# Swapping side chains in a minibinder for a DksA C4-type domain-containing protein

The target is a DksA C4-type domain-containing protein from unclassified Halobacteriales.

Target sequence: MADQTDTEEEQRTTEEEPEESTQEESLDEDIVVDIDSAADSETQLDQLQETVRNQNEEIDELQGLLMDLSTRVADDGGMGVCTDCHGAVVKTKGWFQPTTIECQRCGRVYHEY

Starting minibinder: MRISDIIAYILFKLSLRKKALREIADAIKNSDDRDSESVRELLIKLTSSPQSTLKAIVKILSKW

Computed backbone of the complex, before any changes:
């Protein structure tokens, strides 16, 4: 319900996507399915399975980029976001241990100096 | 709006997307005949939250 509005807060800008998304991954995936509209349902579902796998791999990449961003934000003295538990990722200085960038909620260490 | 709010928002959207992808994968696994109506419904679910938009935002932020 609210996620639908949220999932495409640029949905009207991305609804131009029927025009541009012919070149985007989702349109390429749609075109592959549309091109194979004469193909049987099993072939179309196999193509959908490959799409799901590719999108999962991309999500993993994006989460890695967000982890790097969170680490940079914390290095600059701000607060990042933990990719595991969404807790605060901050630089922590210890007198008897190295300075680290770590999540204050789950303890994940993002960087040691 | 703080950068941590943006990161948290995008991480939340990515987790919902992963959950939706898992549900689609399970539906494909459980379908024997994979009729055209089932394929159409899965395509609608897959495209309702296009990942390409989230990718573009993350790529912009990663260079910030």
């Amino acid at each position: 319900m609210a996620d639908q509005t949220d999932t495409e807060e640029e949905q009207r800008t991305t609804e131009e996507e029927p025009e541009e998304s012919t070149q985007e991954e989702s349109l390429d995936e749609d075109i592959v399915v549309d091109i194979d509209s004469a193909a049987d349902s099993e072939t179309q579902l196999d193509q959908l399975q490959e799409t799901v796998r590719n999108q999962n791999e991309e999500i993993d990449e994006l989460q890695g980029l967000l982890m790097d961003l969170s680490t940079r934000v914390a290095d600059d003295g701000g607060m990042g976001v933990c990719t595991d538990c969404h807790g605060a990722v901050v630089k922590t200085k210890g007198w008897f241990q190295p300075t680290t960038i770590e999540c204050q909620r789950c303890g994940r260490v993002y960087h040691e100096y | 709006m703080r950068i941590s709010d943006i990161i948290a928002y995008i991480l939340f959207k990515l987790s919902l997307r992963k959950k939706a992808l898992r549900e689609i994968a399970d539906a494909i696994k459980n379908s024997d005949d994979r009729d055209s109506e089932s394929v159409r419904e899965l395509l609608i679910k897959l495209t309702s939250s296009p990942q390409s938009t989230l990718k573009a935002i993350v790529k912009i932020l990663s260079k910030w």

Every structure and every verdict on binding here comes from computation rather than experiment.

## Leu14Ile

Swapping Leu14Ile in the binder's first helix is predicted to impair binding. The leucine rests against target Ile59 and Leu62, whereas the variant finds no reliable pose. Isoleucine is equally hydrophobic but branches nearer the backbone, so shape may be the difficulty. The starting design remains the running best.

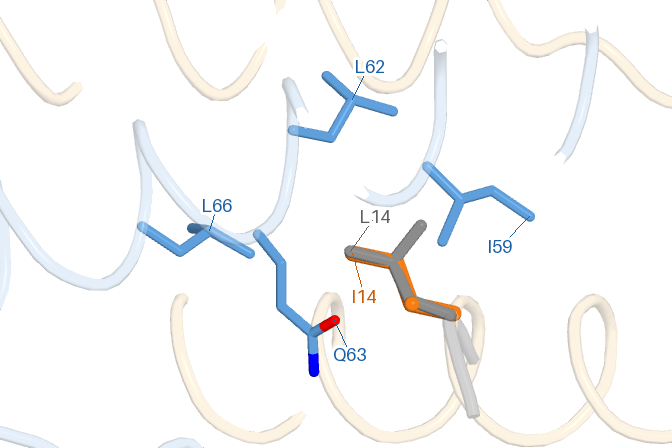
Leu14Ile beside target Ile59, Leu62, Gln63 and Leu66, with the old side chain gray, the new one orange and target residues blue. In every panel, a dashed line is a polar contact in that particular model; the description keeps to bonds found in a majority of the models.

## Ala8Thr and Tyr9His

This first-helix pair underperforms in silico and is dropped. Binder Ala8 lies against target Val81, while Tyr9 has no lasting partner. The variant's placement is uncertain; threonine may crowd the valine, but either swap could be responsible.

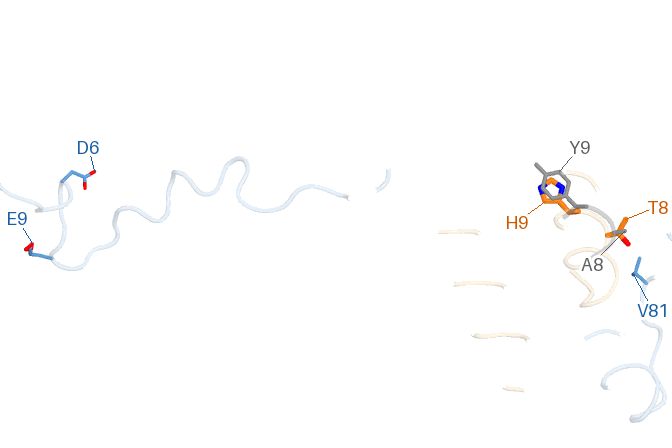
Ala8Thr and Tyr9His with target Asp6, Glu9 and Val81.

## Thr53Ile and Leu54Phe

Together, these third-helix swaps are predicted to impair binding. Neither original residue touches the target consistently, and the variant cannot be placed with confidence, so contacts leave the setback unexplained.

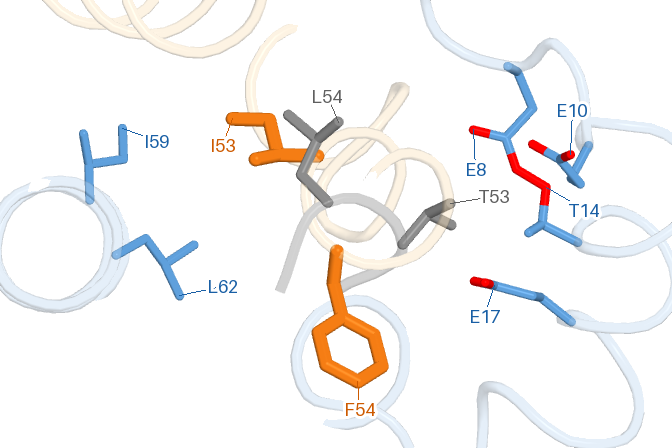
Thr53Ile and Leu54Phe overlaid on the earlier pose, with target residues including Ile59 and Leu62.

## Pro50Val

Pro50Val outperforms the starting design by a wide margin in silico and becomes the running best. The proline, in the binder's third helix, has no steady partner; valine meets target Gln55. The pose shifts, bringing binder Arg40 against target Ser41 and into a hydrogen bond with Gln44, and binder Ile44 against target Ile35. Binder Ile3 loses target Val73, and binder Arg17 loses its hold on target Gln55 and Ile59.

Proline cannot donate a backbone hydrogen bond, so replacing it may let the helix settle differently along the target.

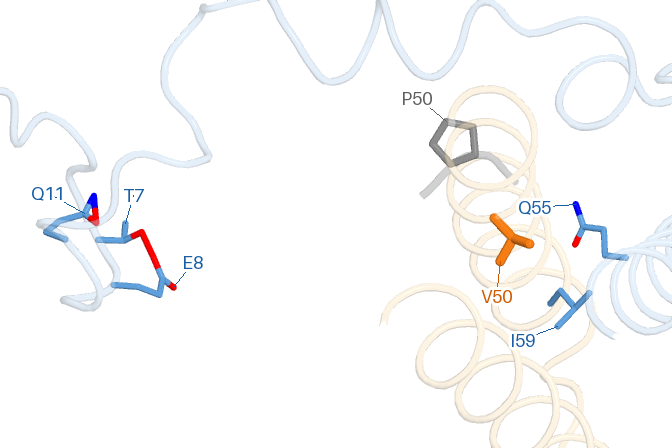
Pro50Val with target residues including Gln55 and Ile59.

## Ser52Ile and Lys55Arg

This third-helix variant falls far behind the running best in silico. Binder Ser52 only grazes target Ser26 and Glu29, and Lys55 has no regular contact. The new isoleucine leans on target Leu27, which the arginine brushes, but the pose moves and binder Arg40 and Ile44 lose their recent gains. The new hydrophobic contact appears to be a poor trade.

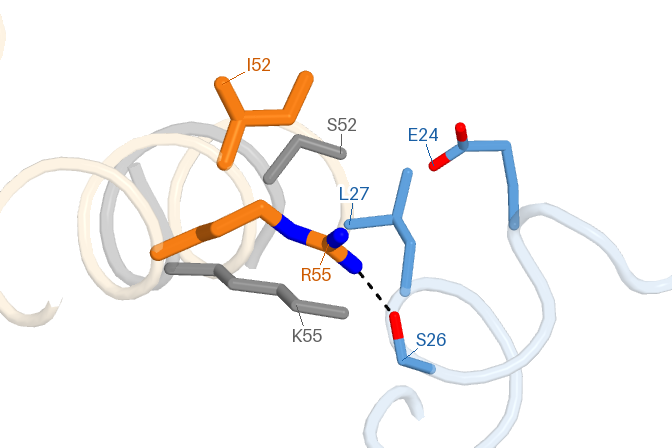
Ser52Ile and Lys55Arg near target Glu24, Ser26 and Leu27, with the old binder overlaid on the new pose.

## Ser48Thr

Ser48Thr leaves predicted binding about the same and is not kept. In the binder's third helix, serine skims target Val32 and Val33, and threonine skims only Val33. Elsewhere, binder Ser4 and Leu61 gain target Met79 and Leu66, respectively, while binder Leu54 loses target Ile59. This peripheral site seems to tolerate an extra methyl group.

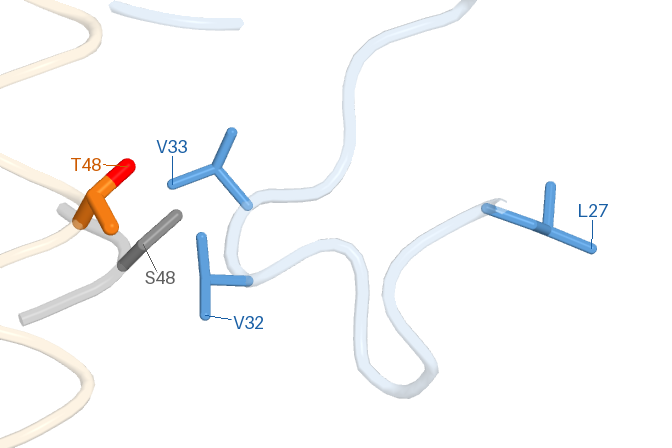
Ser48Thr beside target Leu27, Val32 and Val33.

## Leu14Phe and Leu61Ile

These swaps are predicted to impair binding severely. Binder Leu14 nestles among target Ile59, Leu62 and Gln63, while Leu61, in the third helix, makes only glancing contact with target Leu62 and Leu66. No dependable pose emerges. An aromatic ring may be too bulky at position 14, though the pair does not isolate it.

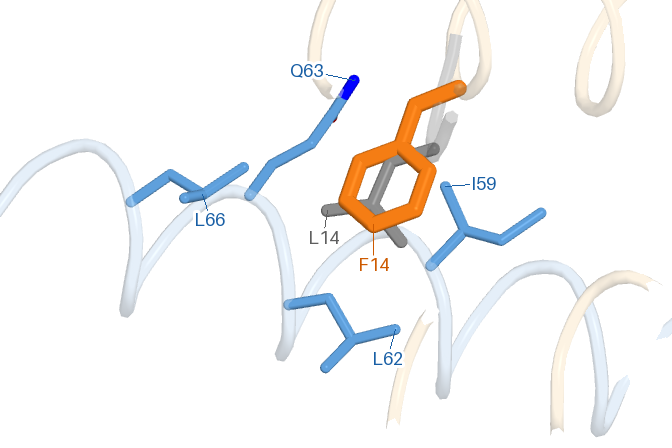
Leu14Phe with target Ile59, Leu62, Gln63 and Leu66.

## Ile7Lys

Ile7Lys underperforms heavily in silico. The isoleucine, in the binder's first helix, sits against target Leu66, Leu69 and Val81; with lysine, the complex has no convincing arrangement. Burying a charge among these nonpolar side chains is probably costly.

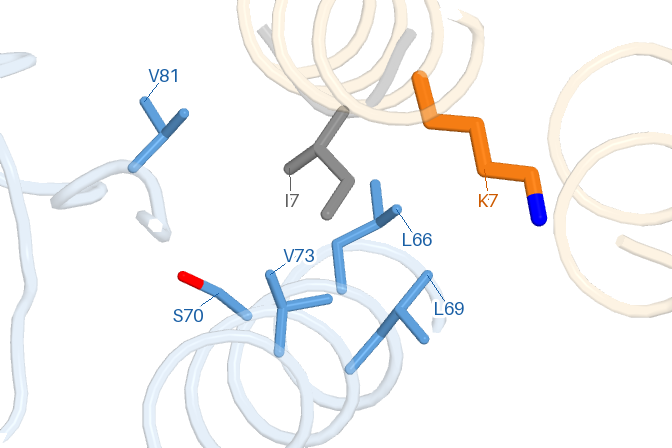
Ile7Lys overlaid on the earlier pose, among target Leu66, Leu69, Ser70, Val73 and Val81.

## Leu21Met and Lys55Gly

A large loss of binding is predicted for this pair. In the binder's first helix, Met21 keeps leucine's contacts with target Val52 and Gln55 and adds Asn56. Position 55 stays unengaged, yet binder Arg40 loses target Ser41 and binder Leu54 loses target Ile59. Glycine may loosen the third helix, although methionine cannot be ruled out as the cause.

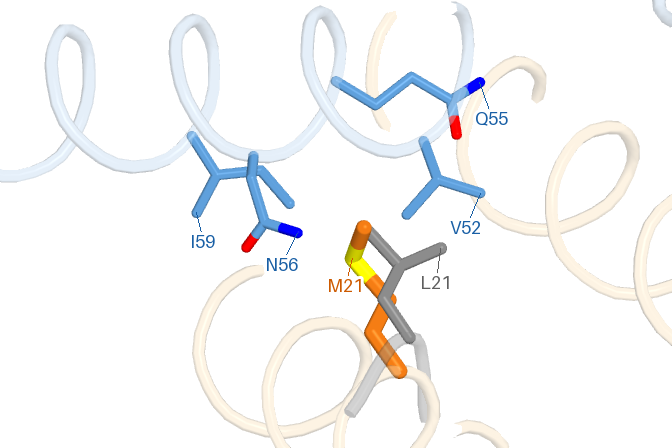
Leu21Met beside target Val52, Gln55, Asn56 and Ile59.

## Lys18Thr and Arg40Met

The variant carrying both swaps underperforms badly in silico. Binder Lys18, in the first helix, lies along target Ile59, hydrogen-bonds to Asn56 and forms a salt bridge with Asp60. Binder Arg40, in the third, contacts target Ser41 and Leu48 and hydrogen-bonds to Gln44. Removing both long, charged side chains may explain why no trustworthy pose remains.

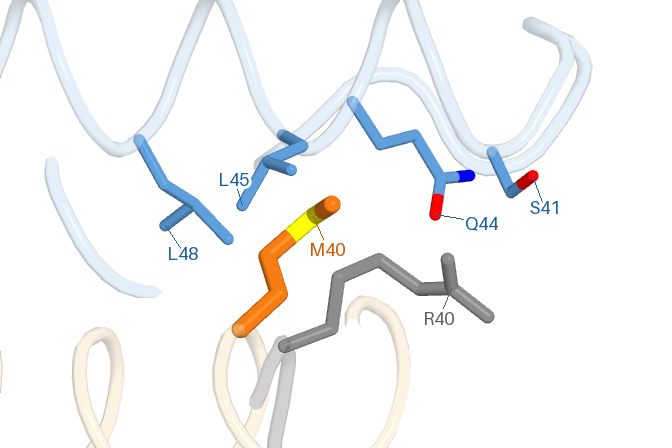
Arg40Met overlaid on the earlier pose, with target Ser41, Gln44, Leu45 and Leu48.

## Ile57Leu

Ile57Leu is predicted to impair binding sharply. The isoleucine, in the binder's third helix, only brushes target Leu62, yet the leucine variant has no well-defined pose. So faint a contact does not account for so large an effect.

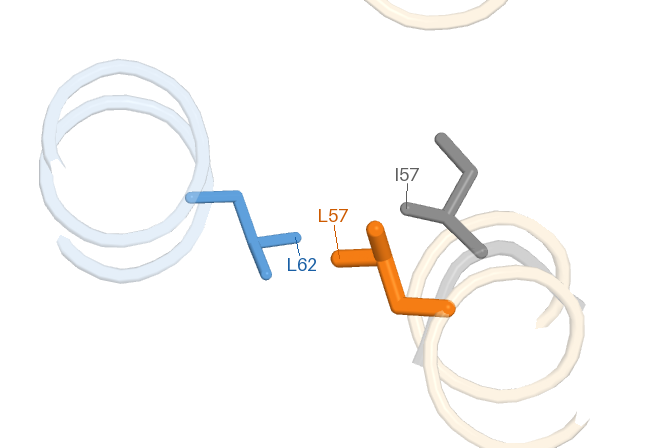
Ile57Leu overlaid on the earlier pose, beside target Leu62.

## Leu14Ile and Ser15Asp

This first-helix pair is predicted to improve binding and joins Val50 in the running best. Where binder Leu14 meets target Ile59, Leu62 and Gln63, isoleucine keeps only Gln63. Binder Ser15 merely skirts that glutamine, but aspartate hydrogen-bonds to target His86. Binder Ser4 gains target Met79, while binder Lys18 gives up its bonds to target Asn56 and Asp60.

A carboxylate suits histidine and is a plausible source of the gain. However, Leu14Ile underperformed alone in a design that still had Pro50, so neither swap can be given sole credit.

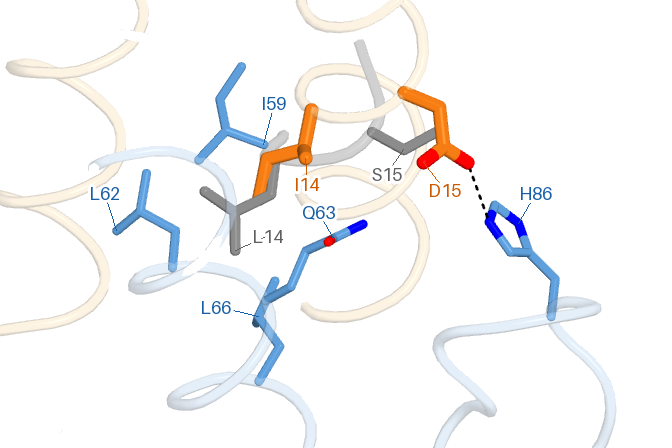
Leu14Ile and Ser15Asp with target Ile59, Leu62, Gln63, Leu66 and His86.

## Ser4Glu and Arg17Met

These first-helix swaps outperform the running best in silico, and both are carried forward. Binder Ser4 rests on target Met79, whereas glutamate only grazes Met79 and Val81. Binder Arg17 hardly reaches target Ile59, but methionine settles against it, a natural pairing of nonpolar side chains that may contribute to the gain.

Elsewhere, binder Lys18 hydrogen-bonds to target Gln63, and binder Ile24 and Thr47 pick up target Val52 and Thr51, respectively. Binder Ile14 loses target Gln63, and binder Thr47 and Ser48 loosen from target Val33.

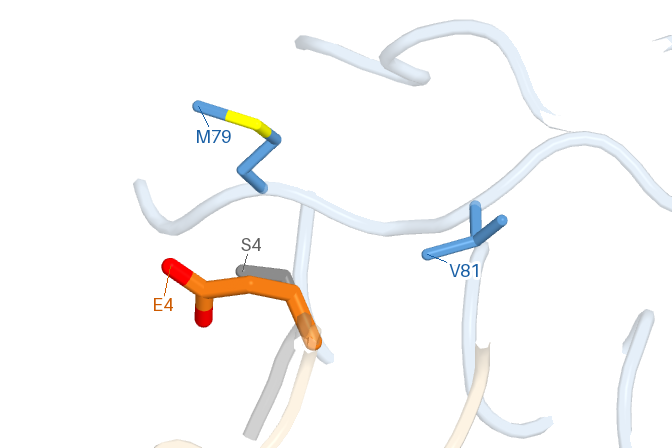
Ser4Glu beside target Met79 and Val81.

## Lys18Thr and Ile28Val

Shortening these two first-helix side chains is predicted to impair binding greatly. Binder Thr18 lacks lysine's hydrogen bond to target Gln63 and scarcely reaches Ile59. Binder Val28 keeps target Gln49 but exchanges Leu48 for Leu45. Binder Ile14 regains target Gln63, while binder Gln51 loses target Val33. Lost reach at either swapped site could matter.

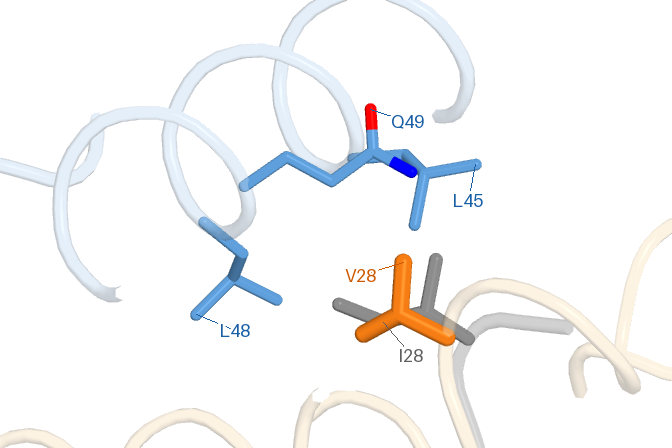
Ile28Val with target Leu45, Leu48 and Gln49.

## Leu61Ile

Leu61Ile performs on a par with the running best in silico and is not adopted. Both side chains lightly touch target Leu62 and Leu66, and binder Trp64 gains contact with the latter. This tolerance points toward Phe14 as the problem in the earlier Leu14Phe and Leu61Ile variant, although the background has since changed.

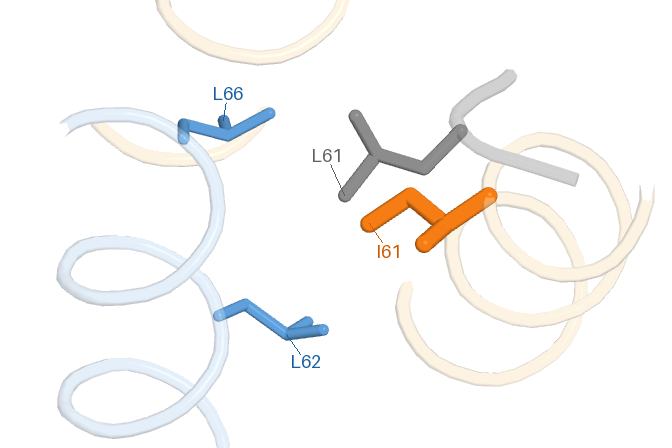
Leu61Ile beside target Leu62 and Leu66.

## Lys18Phe and Leu43Ile

In silico, this pair underperforms by a long way, and its pose is unresolved. Phenylalanine cannot reproduce binder Lys18's hydrogen bond to target Gln63, and isoleucine reshapes the third-helix side chain that rests on target Leu48. Either change could be to blame.

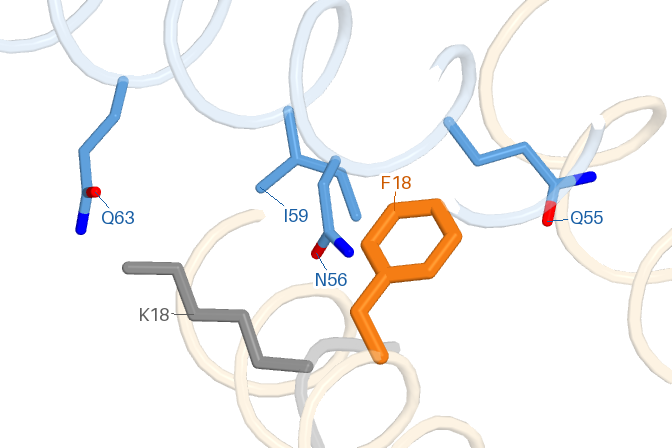
Lys18Phe overlaid on the earlier pose, with target Gln55, Asn56, Ile59 and Gln63.

## Ser48Asn

Ser48Asn is predicted to impair binding. Binder serine grazes target Val33, and asparagine grazes both Val32 and Val33. An amide may suit these valines less well than the smaller serine or threonine, but such light contacts explain little.

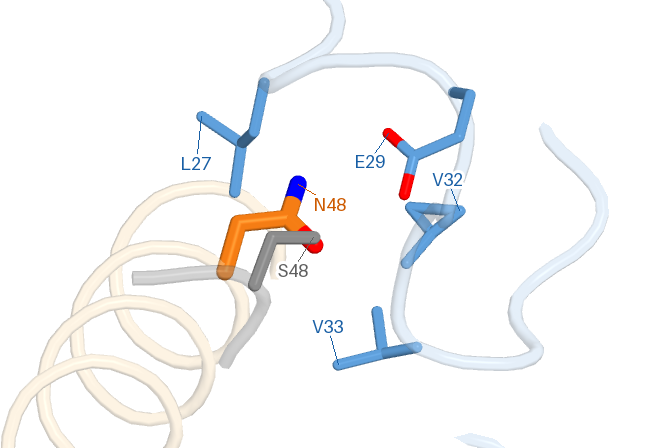
Ser48Asn near target Leu27, Glu29, Val32 and Val33.

## Arg40Tyr

Arg40Tyr underperforms in silico. Binder arginine lies against target Ser41 and Leu45 and hydrogen-bonds to Gln44; tyrosine meets only Leu48. Binder Asp33 gains a hydrogen bond to target Ser41, but binder Ile24, Arg34 and Ile44 lose target Val52, Leu45 and Ile35, respectively. Arginine's flexible stem and polar tip seem better matched to this mixed surface.

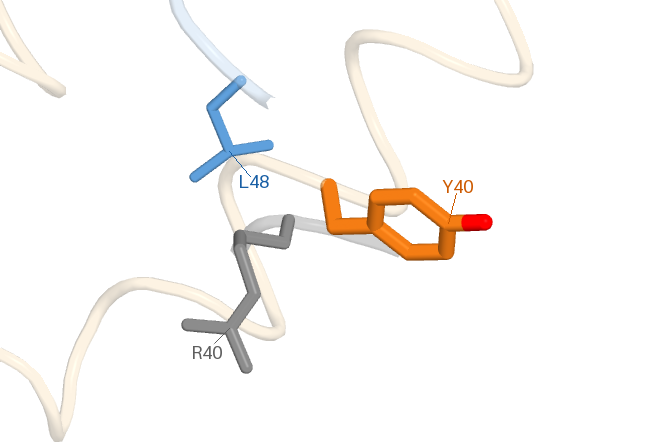
Arg40Tyr beside target Leu48, with the old binder overlaid on the new pose.

## Leu61Tyr

Leu61Tyr is predicted to impair binding markedly. Binder leucine just brushes target Leu62 and Leu66, whereas tyrosine lies against Leu69 and Arg72 and hydrogen-bonds to Asp68 and the backbone of Leu65 and Leu69. The pose shifts, and binder Leu43, Thr47 and Val50 find new contacts, but Ile24, Arg34 and Arg40 lose target Val52, Leu45 and Ser41, respectively. The ring's local gains apparently come at the expense of the far end of the interface.

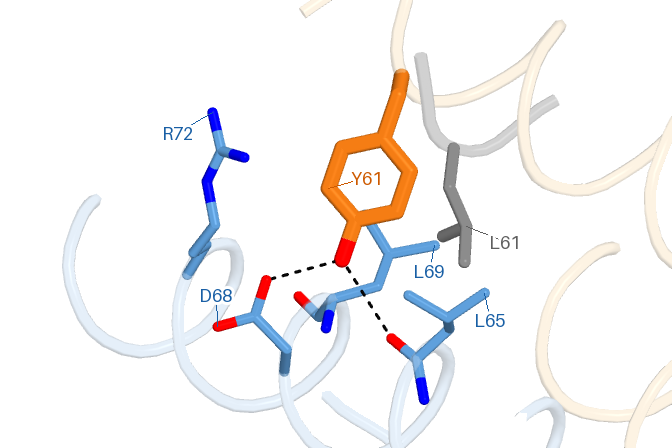
Leu61Tyr with target Leu65, Asp68, Leu69 and Arg72, with the old binder overlaid on the new pose.

## What the target asks of a binder

The overall best design carries Ser4Glu, Leu14Ile, Ser15Asp, Arg17Met and Pro50Val. It far outperforms the start in silico, and its interface is predicted with confidence.

Final sequence: MRIEDIIAYILFKIDLMKKALREIADAIKNSDDRDSESVRELLIKLTSSVQSTLKAIVKILSKW

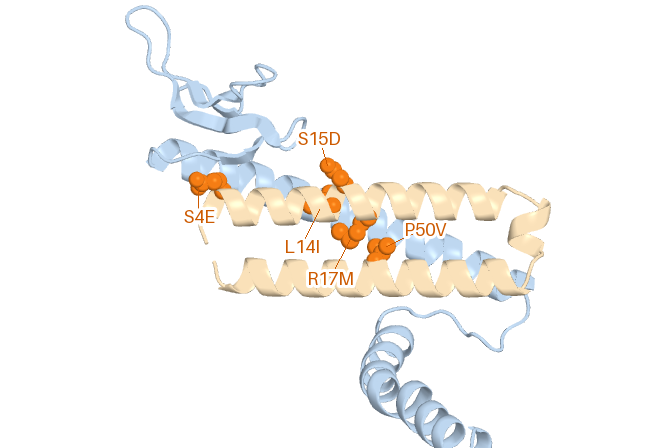
The final complex, with the target pale blue, the binder pale orange and side chains that differ from the start as orange spheres.

The predictions favor a long aliphatic stripe following the target's helical surface. Binder Ile3, Ile7, Ala8, Ile10 and Leu11 cover target Leu66, Leu69, Val73 and Val81. Binder Ile14, Met17 and Ile57 meet target Ile59 and Leu62, while binder Leu21, Ile24, Ile28, Leu43 and Ile44 continue the stripe over target Val52, Leu48 and Ile35. Valine in place of proline at binder position 50, beside target Gln55, gives the clearest predicted gain from a single swap.

Along this stripe, the favored design places polar groups where they have partners: binder Asp15 with target His86, binder Lys18 with target Gln63, binder Arg40 with target Gln44, and binder Gln51 with target Gln55. Binder position 48 accepts serine or threonine, and position 61 leucine or isoleucine.

The predictions disfavor lysine at binder position 7, tyrosine at 40 or 61, asparagine at 48 and leucine at 57. Phenylalanine at 14 and replacements for Lys18 also look risky, though they appear only in paired swaps. Extra contacts at one site are poorly rewarded when the binder gives up its hold near target Ser41 to make them.